The binder covers a patch of a bacterial flavodoxin-like domain-containing protein where strands and loops run between two helices, with nonpolar side chains in the middle and charged ones along the rim. It is an 81-residue minibinder that lays two helices of its own across this surface.

Target sequence: MNKVNIVYYTFTGNTLRMVKAFEKGLQEAGVPFKSYSVVELKNDDEAFDCEILALASPANQTEAIEKEYFQPFMKRNAERFKDKKIYLFGTFGWGTGLYMSHWIKEVEELGAKIVELPMACKGSPNSETKEKLQEIAKKIATM

Starting binder sequence: NEEDKLLDKADAVALLLAAQELLGDGPSKEQRKAFEAFYEEVRKAVKAKTITRKEFEKKKAELAKEIARIREREREREREQ

Structure prediction before any mutation:
Amino acid sequence: MNKVNIVYYTFTGNTLRMVKAFEKGLQEAGVPFKSYSVVELKNDDEAFDCEILALASPANQTEAIEKEYFQPFMKRNAERFKDKKIYLFGTFGWGTGLYMSHWIKEVEELGAKIVELPMACKGSPNSETKEKLQEIAKKIATM
Amino acid sequence: NEEDKLLDKADAVALLLAAQELLGDGPSKEQRKAFEAFYEEVRKAVKAKTITRKEFEKKKAELAKEIARIREREREREREQ
């Protein structure tokens, strides 16, 4: 069983809805987890105290993750991602979700190990997306 | 040959998101289940490193045909009430 922490940013609530679906999967698997809003995070060490770190960010426009809080979080912790097991998910309002492809490449260049195919959806997650996130969380918890 | 390269995670996410356009507006539950099965098949194949871009496009074309068949059956059921 893996300890899983979540760091997320949400603006309109769509990313938070995805986070809640992911948390439900962790709860059903019975693993310890804690969620941190990147806006309110005071101590990065606490967020990284886990076997698998889930990261949830909406797009900033079309090509990048959220600019004000999540990009600086990634930058100040860049070396901590080397060999770190992570999962990525989030939502986008515009375009085709290109930001997730860019984010995947960025974290792999930092040396992170993405444990499952990242999930992105346009707008609010539908029931199928929520069910997939719950399923993924269970897989991550027990791998 | 680029089509013979294995899909990485970044490419797979981009291609799967683009493939959602096959559902169009207001897909039925059966149409969404067909896409969901395709999604899971691709996800497993990317993890197993067994899928190229060429194979993805073949599977996407097969999905498009399956969605068309589902739509035709749905239209026929509506005519029959």

All structures and binding effects described here come from computation, and none is measured in a laboratory. Each design is made from the baseline, the best binder so far, and is compared with it. Cited residues numbered below 50 belong to the binder, and those above 90 to the target.

## Design 1: Lys9→Tyr/Glu40→Asp

Lys9, on the binder's first helix, rests against target Ile114 and Leu117, while Glu40, on the second, forms a salt bridge with Lys139. Predicted binding after the two substitutions is better than that of the starting binder, and both are carried forward.

Tyr9 keeps the lysine's partners and adds Ile104, Glu116 and Pro118. Asp40 loses the bridge and lies near the like-charged Glu135, while binder Tyr39 gains Leu117 and Met119. The ring's broader coverage of a largely nonpolar patch is the likelier benefit, though the substitutions are not tested separately.

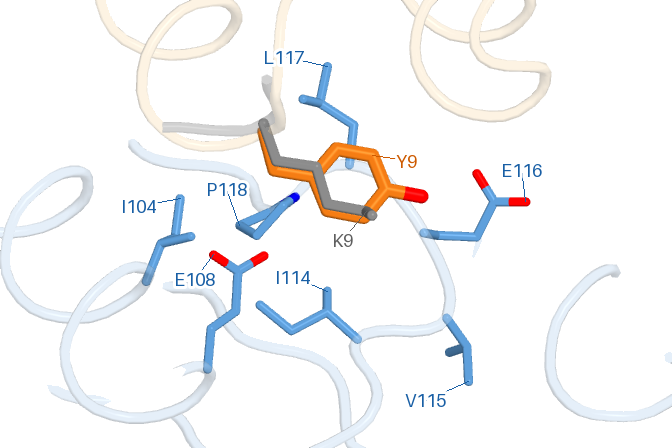
Lys9→Tyr near target Ile104, Ile114, Leu117 and Pro118, with the old side chain gray, the new one orange and target residues blue. Throughout, dashed lines are the polar contacts of just the one model drawn; the text follows the consensus of the predictions, so the two can differ.

## Design 2: Tyr9→Thr

Tyr9 spans the target surface from Ile104 to Pro118. The threonine variant is predicted to bind less tightly than the baseline. Thr9 retains only those two partners, losing Ile114, Glu116 and Leu117, probably because it is too short to cover the patch.

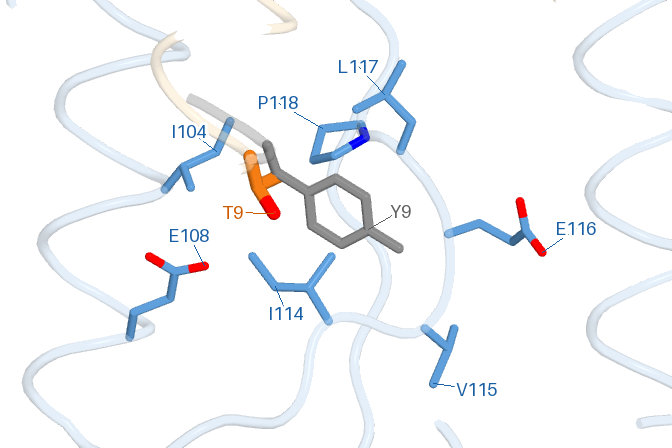
Tyr9→Thr beside target Ile104, Ile114, Glu116, Leu117 and Pro118.

## Design 3: Glu36→Arg

Glu36, on the second helix, forms a salt bridge with target Lys132 but also lies against Glu128. Relative to the baseline, the substitution strengthens the modelled association, and it is kept.

Arg36 pairs with Glu128, and binder Arg43 gains contact with Lys139 while losing a bridge to Glu135. Turning an encounter between two acids into an attraction plausibly accounts for the gain.

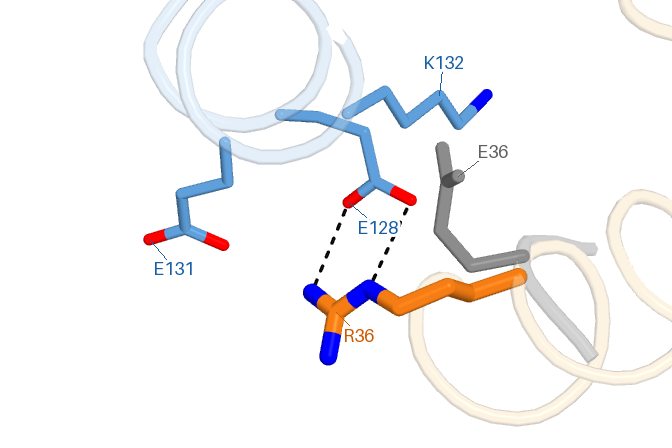
Glu36→Arg with target Glu128, Glu131 and Lys132.

## Design 4: Ala14→Asp

Ala14, on the first helix, only grazes target Ser101. The predicted effect on binding is about neutral, and the baseline stands. Asp14 hydrogen-bonds to Ser101, but the backbone of binder Ala10 loses its bond to the same serine, so one interaction may simply replace another. Arg36 also shifts from Glu128 to Glu135.

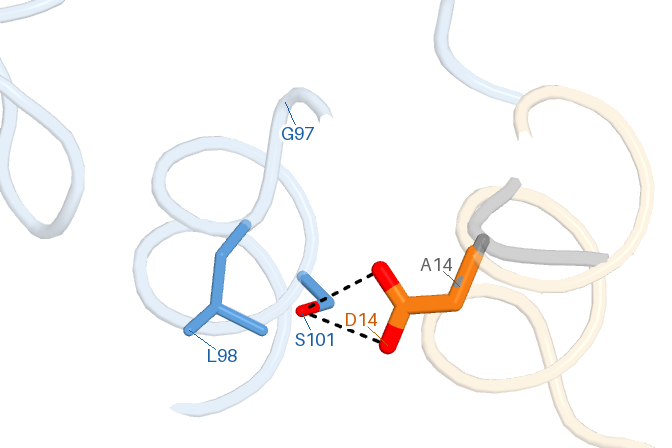
Ala14→Asp near target Gly97, Leu98 and Ser101.

## Design 5: Tyr9→Phe/Lys47→His

Tyr9 covers the patch around target Leu117, and Lys47, on the second helix, forms a salt bridge with Glu116. Predicted binding moves downward.

Phe9 keeps all the tyrosine's partners, whereas His47 gives up the bridge and just brushes Val115. The lost charge pair may matter, but its effect cannot be separated from removal of the tyrosine hydroxyl.

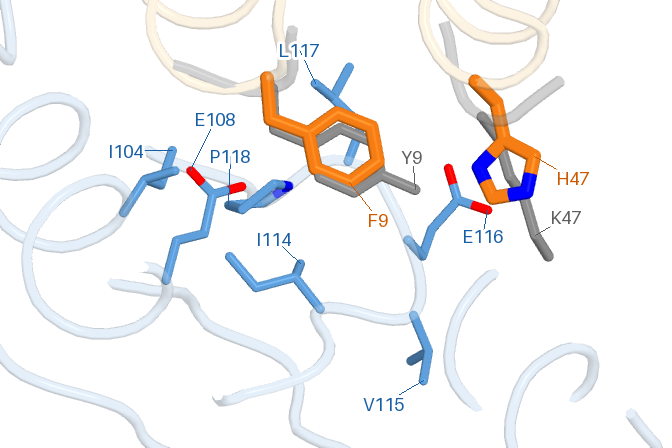
Tyr9→Phe/Lys47→His with target Ile104, Ile114, Val115, Glu116, Leu117 and Pro118.

## Design 6: Glu21→Arg

Glu21, on the first helix, has no lasting contact with the target. Computed binding after the substitution is on par with the baseline. Arg21 finds no partner either, which probably explains why the charge reversal matters so little.

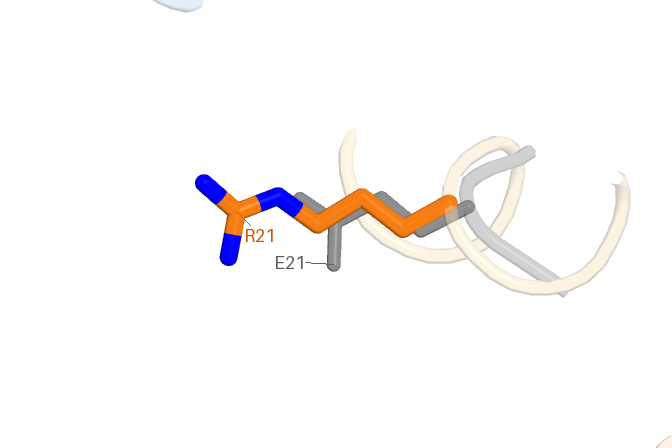
Glu21→Arg, with no target residue close enough to draw.

## Design 7: Ala10→Val

Ala10, on the first helix, nestles against target Ser101, Ile104 and Lys105, with a backbone hydrogen bond to the serine. The variant is predicted to bind far less tightly than the baseline. No reliable binding arrangement emerges, suggesting that the two helices approach too closely here to admit a branched side chain.

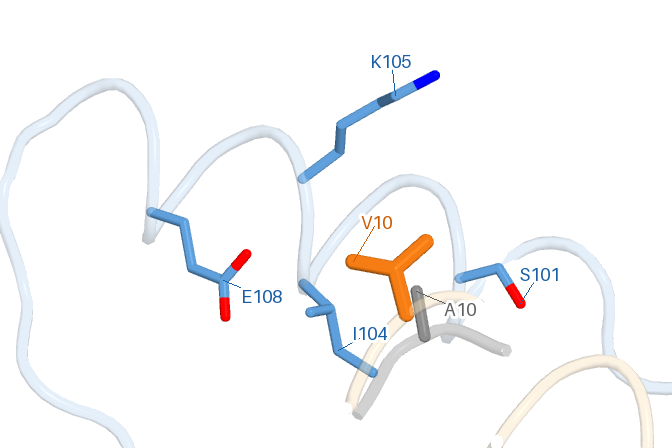
Ala10→Val with target Ser101, Ile104, Lys105 and Glu108.

## Design 8: Leu16→Gln

Leu16, on the first helix, makes only glancing contact with target Leu117. Relative to the baseline, the substitution greatly weakens the predicted association, leaving the binder's placement uncertain. So light a contact does not explain the loss. Leucine may support the binder's own fold, or an amide may be poorly suited to these nonpolar surroundings.

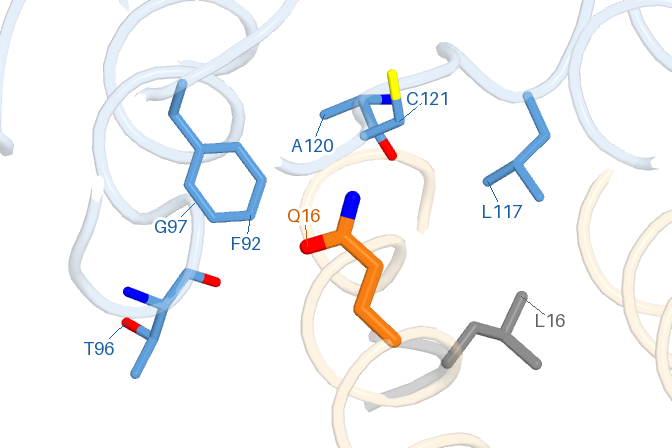
Leu16→Gln, with the variant laid onto the earlier pose near target Phe92, Leu117 and Ala120.

## Design 9: Tyr9→Ile/Ala12→Leu/Val13→Ile

On the first helix, Tyr9 covers its broad patch, Ala12 grazes target Leu117, and Val13 sits among Met100, Ile104, Leu117 and Pro118. The computed effect on binding is strongly negative, and no dependable complex is found. Losing the ring while enlarging two nearby residues may spoil a close fit, though no single substitution can be blamed.

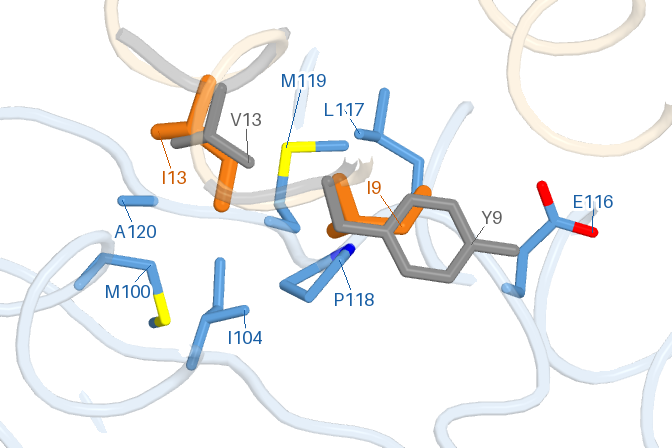
Tyr9→Ile and Val13→Ile, with the variant laid onto the earlier pose near target Met100, Ile104, Leu117 and Pro118.

## Design 10: Ala14→Ile

Ala14 lies at the edge of contact with target Ser101. Predicted binding falls sharply, with no convincing placement of the binder. Since aspartate is tolerated here, the difficulty is probably isoleucine's branched, nonpolar bulk beside the serine.

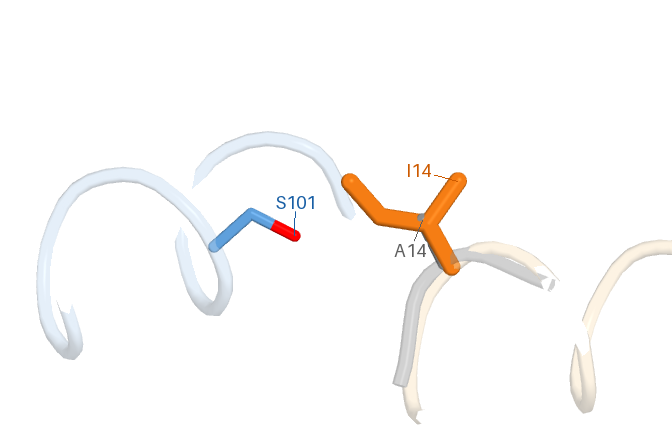
Ala14→Ile, with the variant laid onto the earlier pose beside target Ser101.

## Design 11: Tyr39→Leu/Arg43→Ile

On the second helix, Tyr39 lies against target Leu117 and Lys132, and Arg43 touches Leu117 and Lys139 while forming a salt bridge with Glu116. Modelled binding after the substitutions is worse than that of the baseline.

Leu39 scarcely reaches Lys132, and Ile43 keeps only Leu117. The shorter side chains appear to sacrifice both coverage and a charge pair, which a new bridge from binder Asp40 to Lys132 does not repay.

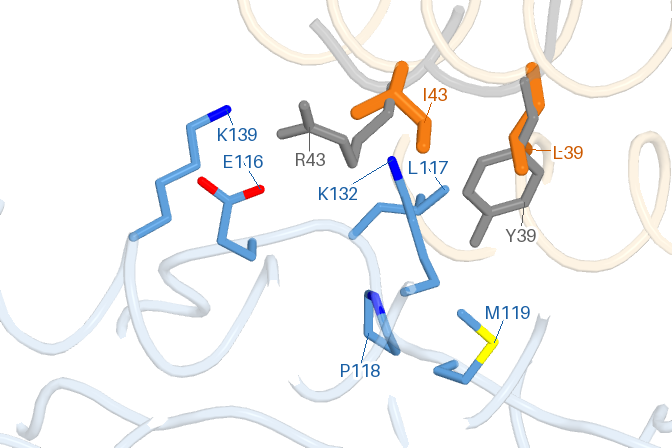
Tyr39→Leu/Arg43→Ile with target Glu116, Leu117, Lys132 and Lys139.

## Design 12: Arg32→Gln/Lys47→Glu

Arg32, on the second helix, now only brushes target Glu128, and Lys47 pairs with Glu116. The variant is predicted to bind about as tightly as the baseline, which is retained.

Gln32 stays marginal. Glu47 lies close to the like-charged Glu116 but bridges to Lys139, and Asp40 pairs with Lys132. These new pairs may offset the lost one on a rim that offers both charges.

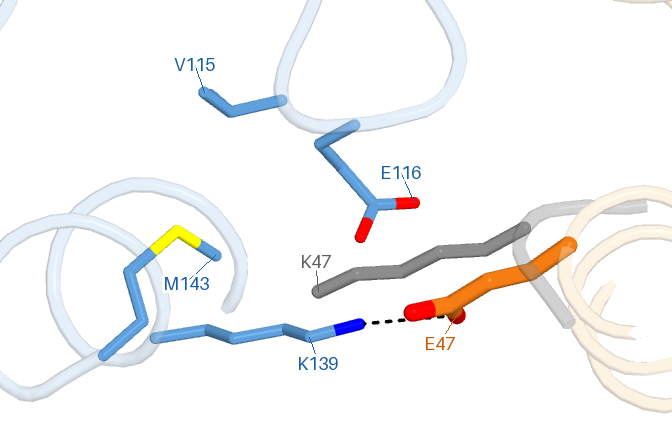
Lys47→Glu with target Val115, Glu116, Lys139 and Met143.

## Design 13: Val13→Arg

Val13 fills the space among target Met100, Ile104, Leu117 and Pro118. Relative to the baseline, the substitution severely weakens the computed association. The binder adopts a different position, in which Arg13 has no persistent target contact. The nonpolar site probably cannot house a long, charged side chain.

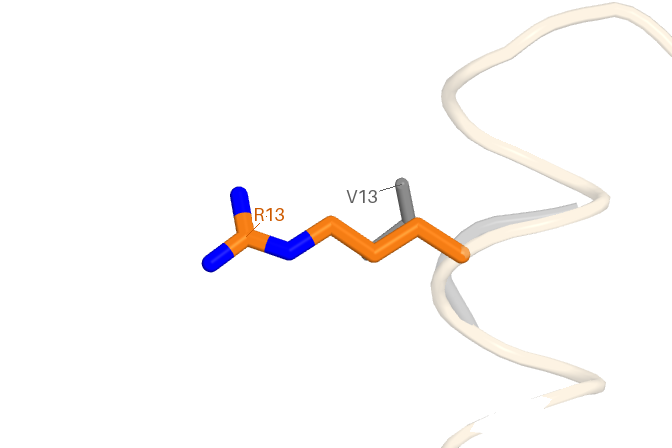
Val13→Arg, with the old binder laid onto the new pose and no target residue close enough to draw.

## Design 14: Ala10→Thr/Arg36→Glu/Arg43→Glu

Ala10 fits against target Ser101, Ile104 and Lys105, while Arg36 and Arg43 pair with Glu128 and Glu116, respectively. The predicted effect on binding is strongly negative.

Thr10 touches only Ser101. Each new glutamate faces the acid its predecessor paired with, although Glu43 does bridge to Lys132. Crowding at position 10 and charge repulsion could both contribute.

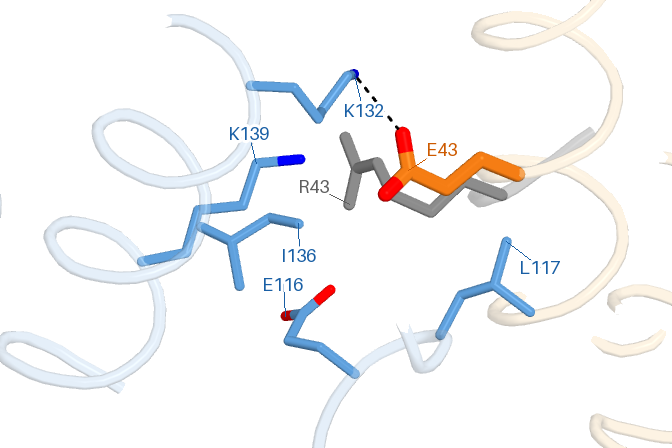
Arg43→Glu with target Glu116, Leu117, Lys132, Ile136 and Lys139.

## Design 15: Ala14→Asp/Arg32→Trp/Arg36→Tyr

Ala14 and Arg32 lightly touch target Ser101 and Glu128, respectively, and Arg36 forms a salt bridge with Glu128. Predicted binding rises markedly, and all three substitutions enter the baseline.

Trp32 lies against Asn126 and Glu128. Tyr36 contacts Glu128, Thr129 and Lys132, hydrogen-bonding to the threonine. Asp14 again takes over the bond to Ser101, binder Tyr39 regains Met119, and Asp40 pairs with Lys132.

Because Ala14→Asp alone is about neutral, the aromatic pair is the likely source of the gain, though neither ring is tested alone. Flat rings can cover the aliphatic stems of charged side chains, which may be worth more than one exposed salt bridge.

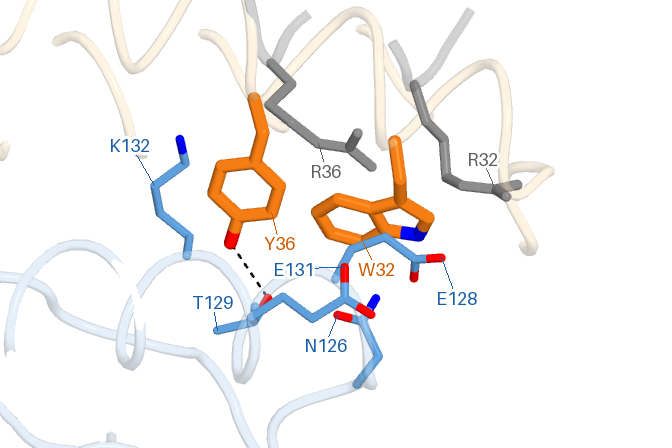
Arg32→Trp/Arg36→Tyr with target Asn126, Glu128, Thr129 and Lys132.

## Design 16: Ala12→Leu

Ala12 makes slight contact with target Leu117. Predicted binding after the substitution is far worse than that of the baseline, with no trustworthy arrangement of the complex. Leucine probably lacks room, either against the target or within the binder. This substitution alone might have been enough to undo design 9.

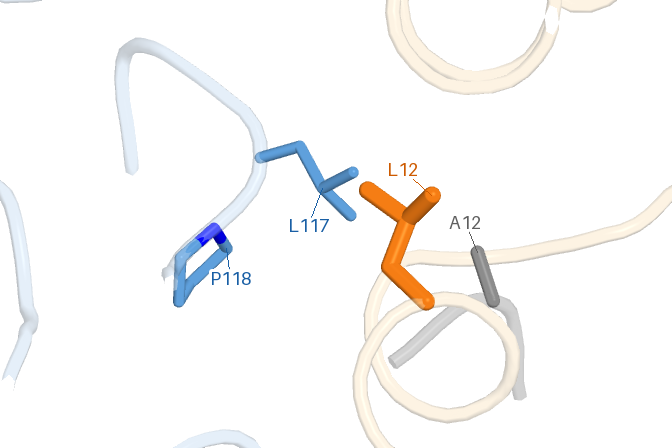
Ala12→Leu, with the variant laid onto the earlier pose beside target Leu117 and Pro118.

## Design 17: Asp14→Trp/Tyr36→Leu/Arg43→Tyr

Asp14 hydrogen-bonds to target Ser101, Tyr36 covers Glu128, Thr129 and Lys132, and Arg43 stretches from its Glu116 salt bridge to Ile136 and Lys139. The variant is expected to bind much less tightly than the baseline.

Trp14 meets Leu98 instead, and Leu36 keeps only Glu128. Tyr43 hydrogen-bonds to Glu116 and the Val115 backbone but loses Ile136 and Lys139. The unchanged Tyr9 also loses much of its patch, suggesting that the substitutions together disturb how the binder sits.

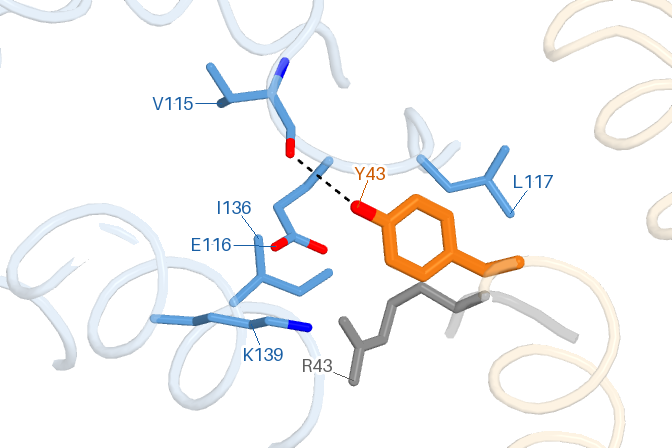
Arg43→Tyr with target Val115, Glu116, Leu117, Ile136 and Lys139.

## Design 18: Asp4→Leu/Pro27→Ala

Asp4 and Pro27 lie in binder loops, without sustained target contact. Relative to the baseline, the substitutions leave the modelled association essentially unaltered, and they are not kept. Neither new side chain engages the target, consistent with both positions lying outside the interface.

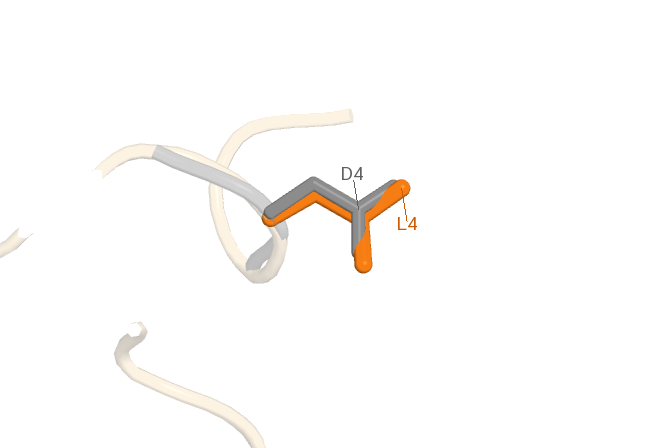
Asp4→Leu, with no target residue close enough to draw.

## Design 19: Val13→Ile/Leu17→Met/Tyr39→Gln

Val13 occupies its nonpolar site, Leu17 on the same helix rests on target Phe92, Gly97 and Ala120, and Tyr39 contacts Leu117, Met119 and Lys132. The predicted effect on binding is heavily negative.

Ile13 touches Ser101 and Ile104, losing Met100, Leu117 and Pro118. Met17 keeps only Phe92, and Gln39 only Leu117. The central packing appears sensitive to shape, although the individual effects are unresolved.

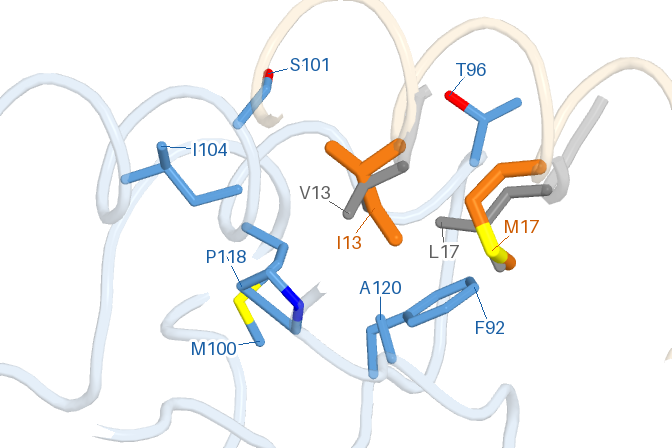
Val13→Ile and Leu17→Met with target Phe92, Met100, Ser101, Ile104, Pro118 and Ala120.

## What the target wants from a binder

The best binder is design 15, which differs from the start by Lys9→Tyr/Ala14→Asp/Arg32→Trp/Glu36→Tyr/Glu40→Asp. Its modelled interface is confident, and its predicted binding is far better than that of the starting binder.

Final binder sequence: NEEDKLLDYADAVDLLLAAQELLGDGPSKEQWKAFYAFYDEVRKAVKAKTITRKEFEKKKAELAKEIARIREREREREREQ

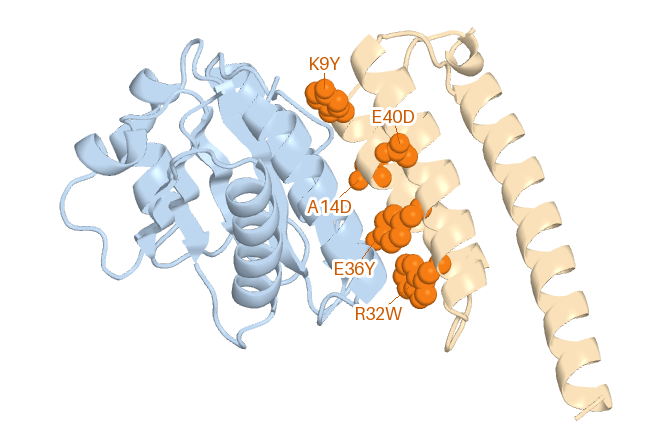
The whole final complex, with the target pale blue, the binder pale orange and side chains that differ from the start as orange spheres.

On the binder's first helix, the predictions favor a close nonpolar fit: tyrosine at 9 across the patch around target Leu117, valine at 13 among Met100, Ile104 and Pro118, and leucine at 16 and 17. Positions 10 and 12 do best as alanine, and position 14 accepts alanine or aspartate beside Ser101.

On the second helix, they favor tryptophan at 32 together with tyrosine at 36 over the target's Asn126 to Lys132 stretch. Tyrosine at 39 and arginine at 43, paired with Glu116, appear worth keeping, although both are changed only in combinations. Charge at the rim seems more negotiable, since position 47 can pair with either Glu116 or Lys139, while positions 4, 21 and 27 make little difference.

The predictions argue against added bulk at 10 and 12, large nonpolar groups at 14, a charged residue at 13, a polar one at 16, and short replacements for the contacting rings. Even a position that hardly touches the target may have little tolerance for change.